# Editing a minibinder against an Actinomycetota phosphatase

Our target is a phosphatase from Actinomycetota, or possibly one domain of it: MSQKLRGKWALGIQPRDLIWIIKDQLAICERPGGYGTNHRKVRRQEEVIWLRENDFHCIVSICSAPHNLHSYEELGMPYRHYPLLTSTDLDGWCATFFSELNSLLSGGQRIVVHAEDVGDQIVSVMGAYLRWLGVVEESTEAVSLIERLTNRRLEPASRALIFRAHEFAR

We start from this 68-residue minibinder: MLEKIAKLVQNAPPPDMIKLLQIVRRIIRKLKKNSSGSSDESSMSPDDREDIEILKSLLKQLKRRMIQ

In silico complex, binder last:
Amino acid sequence: MSQKLRGKWALGIQPRDLIWIIKDQLAICERPGGYGTNHRKVRRQEEVIWLRENDFHCIVSICSAPHNLHSYEELGMPYRHYPLLTSTDLDGWCATFFSELNSLLSGGQRIVVHAEDVGDQIVSVMGAYLRWLGVVEESTEAVSLIERLTNRRLEPASRALIFRAHEFAR
Amino acid sequence: MLEKIAKLVQNAPPPDMIKLLQIVRRIIRKLKKNSSGSSDESSMSPDDREDIEILKSLLKQLKRRMIQ
């Protein structure tokens, strides 16, 4: 018999800045465990366990690097990684990312997407996704919607992806 | 046909709503394309135009349920 630990570790701790983008189906959050020099292994483990115990099917990372992503699967959470760098070709990246995210969600699965933090990058990607999906048609309405959902104001330069979202439909 | 789609939208559990949104949007695109191969509403039959308006209303219902 395996002697796996049980008890309080099975409950975990909610990831920071967890925000629902599509009610009960799609959330975003800060990188499990924290980002930069604040990252802690034990916190990462507890936050991944929380996601598992709250019926999240898959963790989707858009972090530029694959650091510690393998630990998600070790804790029983499948993951996918779509690294987004400043040098990334956004046309190809968005076409792939939106199509893949939509495939996961259309299966009825609960999904969380994380970056390093919940900043303009992930917020603009989510606003563009909602527009791409057809939840909101107009670009200014998509900006207003995602700012309201996340309680954040997007810098003007960060809105460009949302304005371009119609280019990735199909 | 539209009555069946309306009932599906009305009764959809949360996991099905994204799929239904895309199905309804696809139907709208097909109706616009079938009217002379363009999206010019002046060439569209009154029945197709009415169907599109009903489908747009169903999209609005789905969007309200999907977003807080």

All the structures and outcomes here are computed predictions, not measurements, and real binding may differ.

## P15F + I67Y

Our first mutant puts aromatic rings at two binder positions. P15, in helix 2, rests against the target's G108, while I67, in the C-terminal tail, touches the target's L130, V135 and L149.

Predicted affinity is much lower, and the starting design remains our best so far, the incumbent. The mutant cannot be placed reliably on the target. Either ring may be too bulky for its site, but we cannot separate their effects.

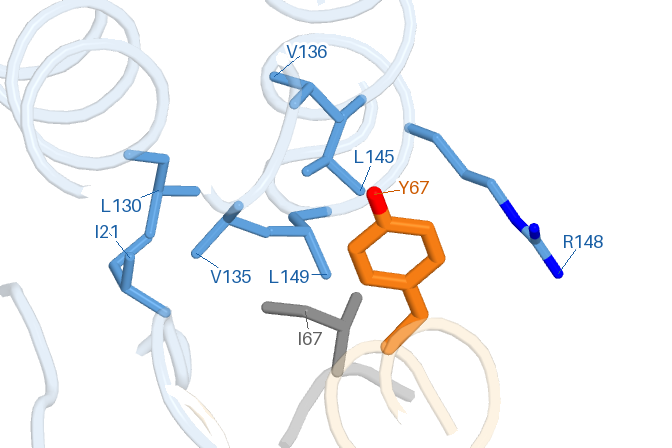
I67Y near target L130, V135 and L149, with the old side chain in gray, the new one in orange and target residues in blue. Throughout, dashed lines are the polar contacts of just the one model drawn; the text follows the consensus of the predictions, so the two can differ.

## M66W + Q68V

M66, in helix 3, lies against target I22 and shares a backbone hydrogen bond with target K23. Q68, the binder's last residue, also touches K23 and makes a backbone hydrogen bond to target R148.

This pair gives far lower predicted affinity and is dropped. We have no trustworthy complex to inspect. Perhaps tryptophan crowds the backbone pairing, though the valine could also be responsible.

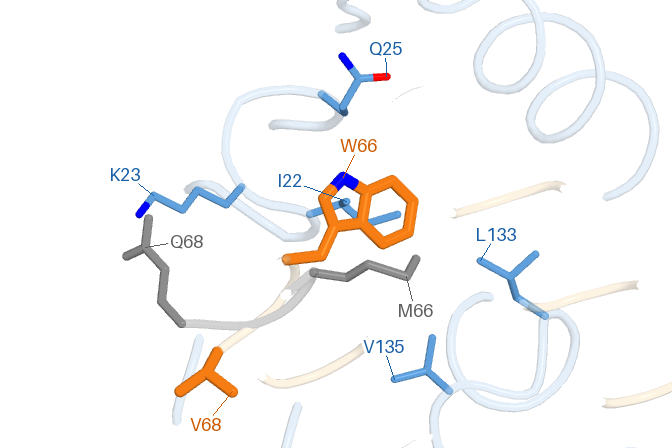
M66W and Q68V beside target I22, K23 and V135.

## R25Y

In helix 2, R25 forms a salt bridge with target E137, touches target G134 and hydrogen-bonds to the backbone of target L133.

With tyrosine here, predicted affinity is lower, so the incumbent stays. Y25 hydrogen-bonds to E137 and the G134 backbone, and binder M66 gains contact with target V135. These reasonable-looking contacts do not explain the loss, though the large ring may fit awkwardly against this target loop.

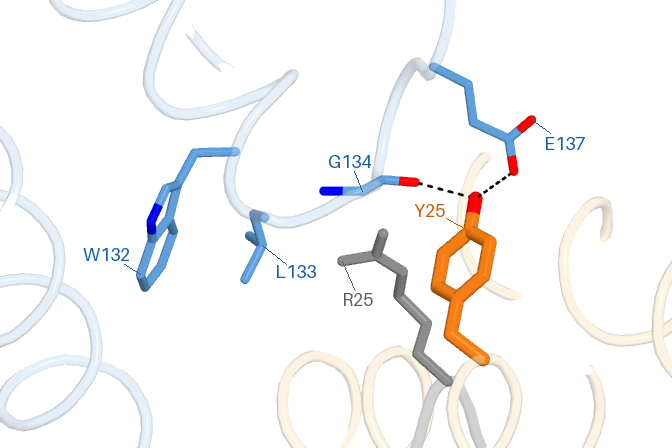
R25Y with target L133, G134 and E137.

## Q22V

One helical turn back, Q22 hydrogen-bonds to target N102 and leans on target L133.

Valine lowers predicted affinity and is not kept. It only grazes L133, and binder R25 now sits near the like-charged target R170. A short, nonpolar, beta-branched side chain probably suits neither the helix nor this partly polar patch.

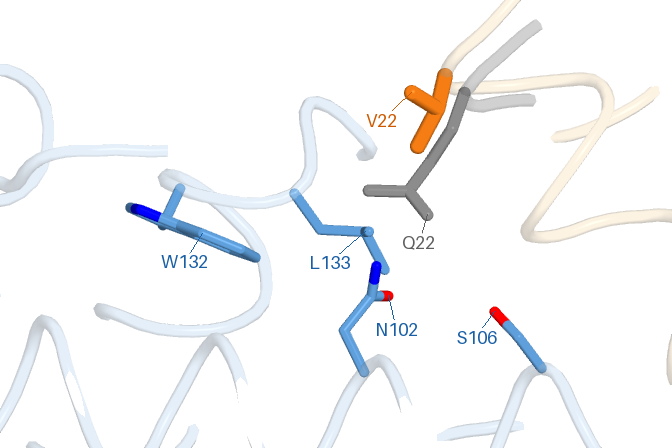
Q22V facing target N102, S106 and L133.

## L21V + Q22N

Now we shorten two neighbors in helix 2: L21, which covers target L133 and V135, and Q22, which reaches target N102 and L133.

Predicted affinity is about the same, and we keep the incumbent. N22 hydrogen-bonds to target N102, S106 and R170, and binder I67 picks up target L145. Meanwhile, V21 loses target V135, binder I18 loses target L133, and binder R25 loses its salt bridge. The gains and losses plausibly cancel.

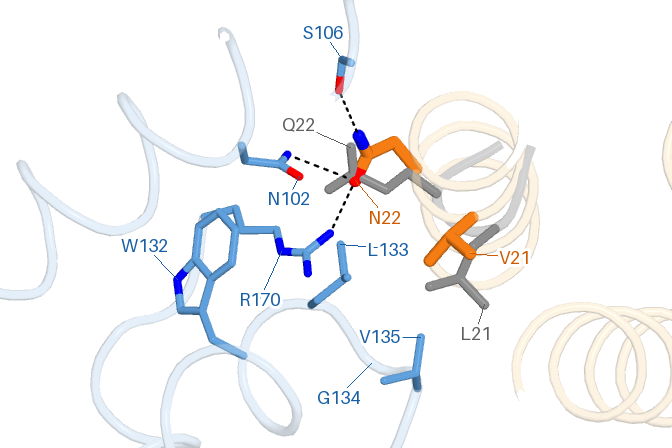
L21V and Q22N among target N102, S106, L133, V135 and R170.

## I18V + K30Q

Both of these edits lie in helix 2. I18 sits against target L105 and L133, while K30 has no lasting contact with the target.

There is little change in predicted affinity, so neither edit is adopted. Valine still reaches both leucines, which may be why it is tolerated, and Q30 stays out of the interface. Binder Q22 loses its hydrogen bond to target N102 at no evident net cost.

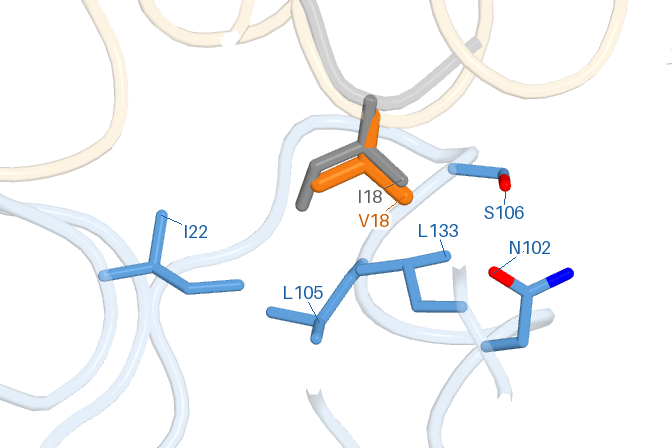
I18V next to target L105 and L133.

## L21I + M66I

This mutant puts isoleucine into two binder helices, replacing L21, over target L133 and V135, and M66, which meets target I22 and the K23 backbone.

The result is sharply lower predicted affinity, with no dependable binding arrangement, and the incumbent stands. Both positions stay hydrophobic, so shape is the likelier problem. Isoleucine branches close to the backbone and could disturb either site.

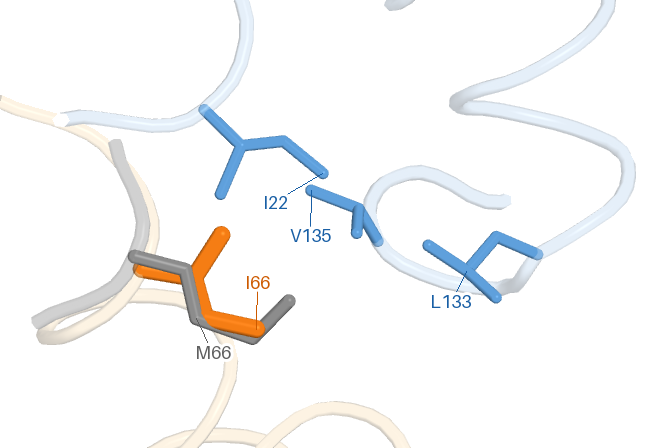
M66I near target I22, L133 and V135.

## K19R + Q22K

In helix 2, K19 only brushes target S106, while Q22 contacts target N102 and L133. The first edit preserves a positive charge and the second adds one.

Predicted affinity comes out lower, and we discard the pair. R19 brushes S106 much as lysine does, but K22 makes no hydrogen bond to N102 and scarcely reaches L133. That points toward position 22, without isolating it.

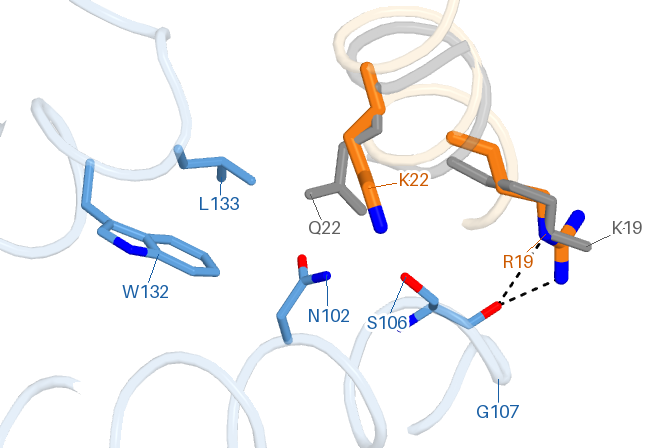
K19R and Q22K with target N102, S106 and L133.

## K63E + Q68I

Here we reverse the charge of K63, which lies in helix 3 against target V135. We also make Q68 hydrophobic, where it meets target K23 and R148.

Predicted affinity is far lower, so the incumbent is unchanged. No reliable complex emerges. Glutamate might be repelled by the nearby target E137, or a beta-branched residue might fit the tail poorly, as could also be true of Q68V.

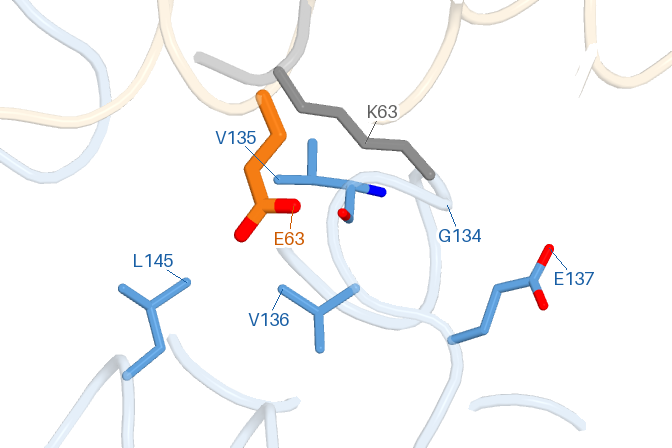
K63E near target V135 and E137.

## K19H

This edit changes only K19, the helix 2 residue that skims target S106.

Histidine gives lower predicted affinity and is left behind. It finds no steady partner, and binder Q22 loses its hydrogen bond to target N102. That bond also disappears harmlessly in I18V + K30Q, so it is a weak explanation. A long, positively charged side chain may simply suit this edge better.

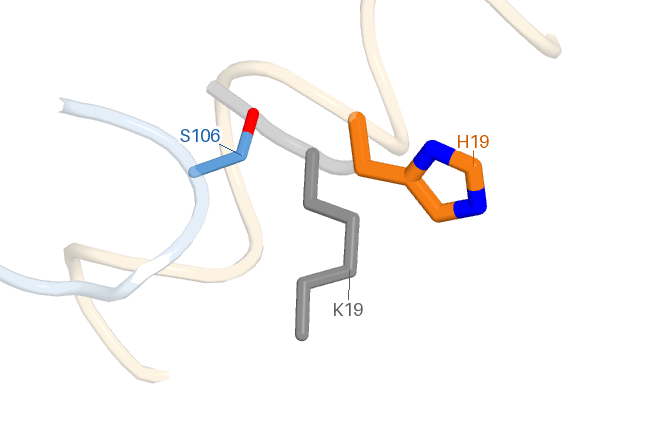
K19H beside target S106.

## S43K

S43 lies in a binder loop and makes no sustained contact with the target. Lysine adds length and a positive charge.

Predicted affinity is essentially unchanged, and serine stays. K43 finds no partner either, presumably because the loop is too far from the target.

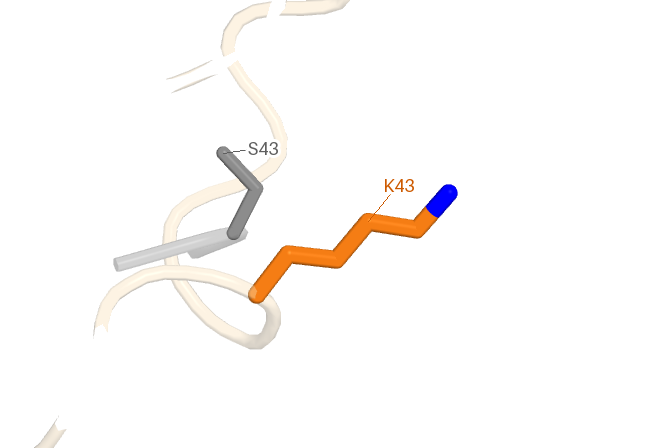
S43K, with the old binder laid onto the new pose and no target residue close enough to draw.

## R25H

We return to R25 in helix 2, with its salt bridge to target E137 and its contacts with target G134 and the L133 backbone.

Predicted affinity is higher, and this mutant becomes the incumbent. H25 nestles against G134 and E137, hydrogen-bonding to E137 and the G134 backbone. Binder L21 also gains G134, while binder Q22 loses its bond to target N102. Tyrosine has the same hydrogen-bond partners yet fares worse, so the likely advantage is histidine's compact fit.

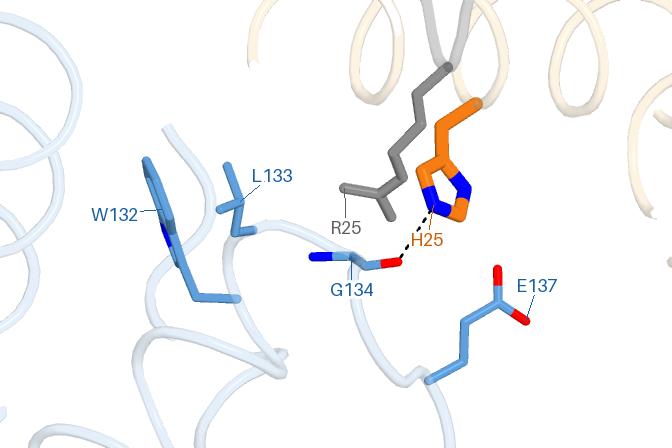
R25H against target L133, G134 and E137.

## K63E + I67S

On the new incumbent, K63 in helix 3 touches target V135, and I67 in the tail sits among target I22, L130, V135 and L149.

Together the edits make predicted affinity much lower, and both are rejected. The binder has no convincing placement. Serine is probably too small and polar for that hydrophobic patch, but K63E has now appeared in two severe losses and is also suspect.

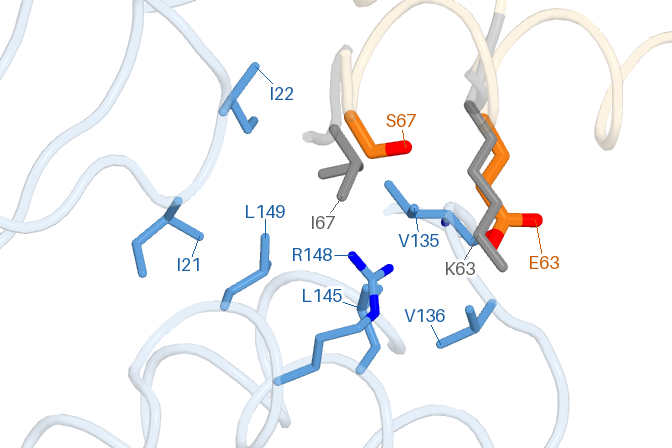
K63E and I67S with target I22, V135, L145 and L149.

## P15A + Q68P

This mutant removes a proline from helix 2, next to target G108. It adds one at the tail's tip, where Q68 contacts target K23 and R148.

We get higher predicted affinity and carry both edits forward. A15 keeps the G108 contact, while P68 gives up R148 and settles against target W20, I21, I22, K23 and L149. Binder I67 shifts from target L149 to L145, binder I18 reaches target I22, and binder Q22 regains target N102. Proline's fit on this largely hydrophobic surface seems the likeliest cause, although alanine may contribute.

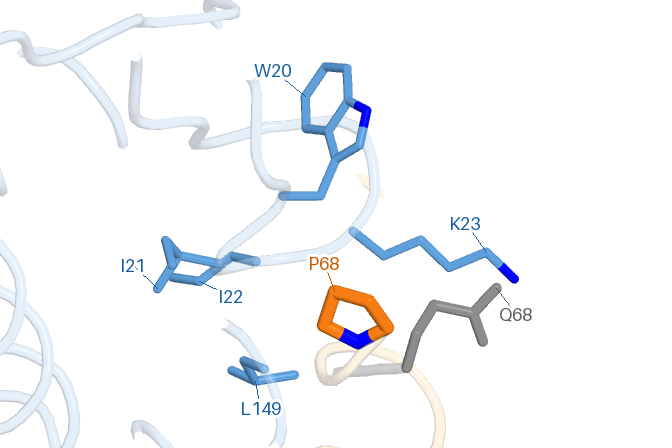
Q68P with target W20, I21, I22, K23 and L149.

## M17W + I18V

Back in helix 2, M17 has no stable target contact, while I18 now touches target I22, L105 and L133.

The mutant has higher predicted affinity and takes over as the incumbent. W17 lies against target K23, and V18 holds both leucines while releasing I22. Binder P14 gains target Q25, and binder Q22 adds a hydrogen bond to target S106. Since I18V changes little in its earlier pairing, tryptophan's broad ring is the more plausible contributor, but it is never tested alone.

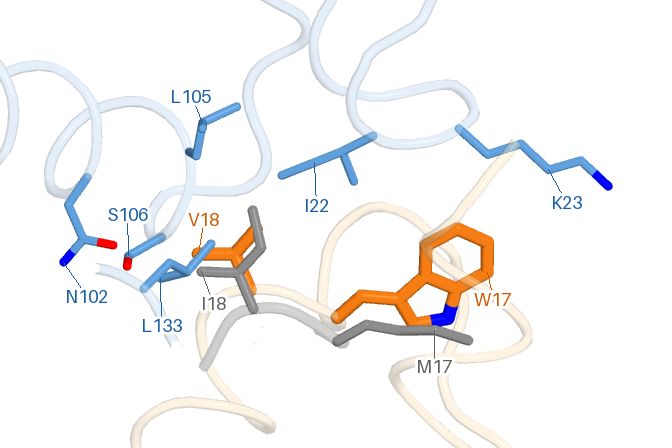
M17W and I18V near target I22, K23, L105 and L133.

## K19R + K56R

Two binder lysines become arginines. K19 in helix 2 now rests on target S106, and K56 in helix 3 has no regular partner on the target.

Predicted affinity hardly moves, so we retain the incumbent. R19 keeps the S106 contact and R56 gains none, as we might expect when charge is preserved. This adds to the suspicion that Q22K causes the loss in K19R + Q22K, though the backgrounds differ.

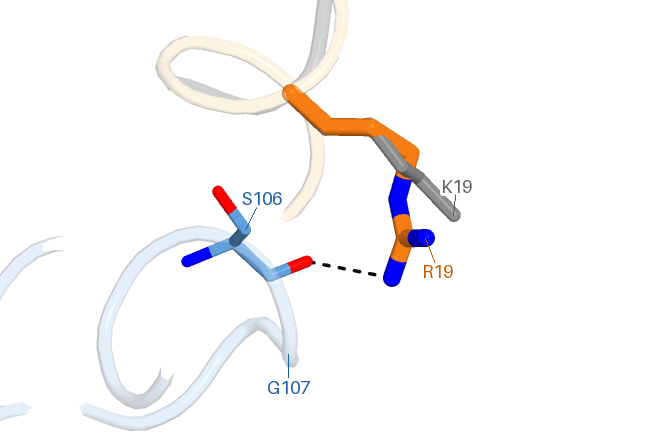
K19R beside target S106 and G107.

## P15A + M17W + I18V + R25H + Q68P together

The best design overall carries these five edits, and its sequence is: MLEKIAKLVQNAPPADWVKLLQIVHRIIRKLKKNSSGSSDESSMSPDDREDIEILKSLLKQLKRRMIP

Its predicted affinity is much higher than the starting design's, and its interface is modelled with confidence.

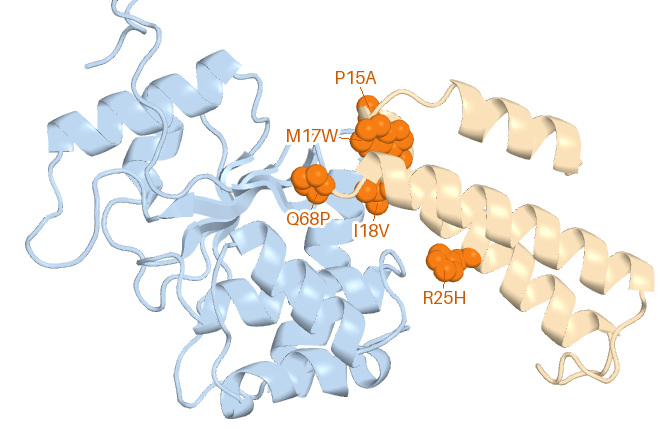
The whole final complex, with the target in pale blue, the binder in pale orange and side chains that differ from the start as orange spheres.

So what does this target want from a binder? At the center, the predictions favor hydrophobic side chains at binder positions 18 and 21, covering target L105, L133 and V135. Beside them, they favor a neutral amide at binder position 22, facing target N102 and S106, and a compact, hydrogen-bonding histidine at 25, against target G134. Along the rim, the favored binder has a small residue at 15, tryptophan at 17 over target K23, and lysine or arginine at 19.

At the binder's C-terminal end, the predictions favor lysine at 63, which in the final complex touches target V135 and forms a salt bridge with target E137. They also favor methionine at 66, on target I22 and paired with the K23 backbone, isoleucine at 67, on target V135 and L145, and proline at 68, against the target's W20 to I22 strand.

The single edits argue against histidine at binder position 19, valine at 22 and tyrosine at 25. Paired edits cast less certain doubt on phenylalanine at 15, isoleucine at 21 and lysine at 22. Above all, every large drop in predicted affinity involves the binder's C-terminal end: glutamate at 63, tryptophan or isoleucine at 66, tyrosine or serine at 67, or valine or isoleucine at 68. None of these is tested alone, but this is where the predictions call for the most care.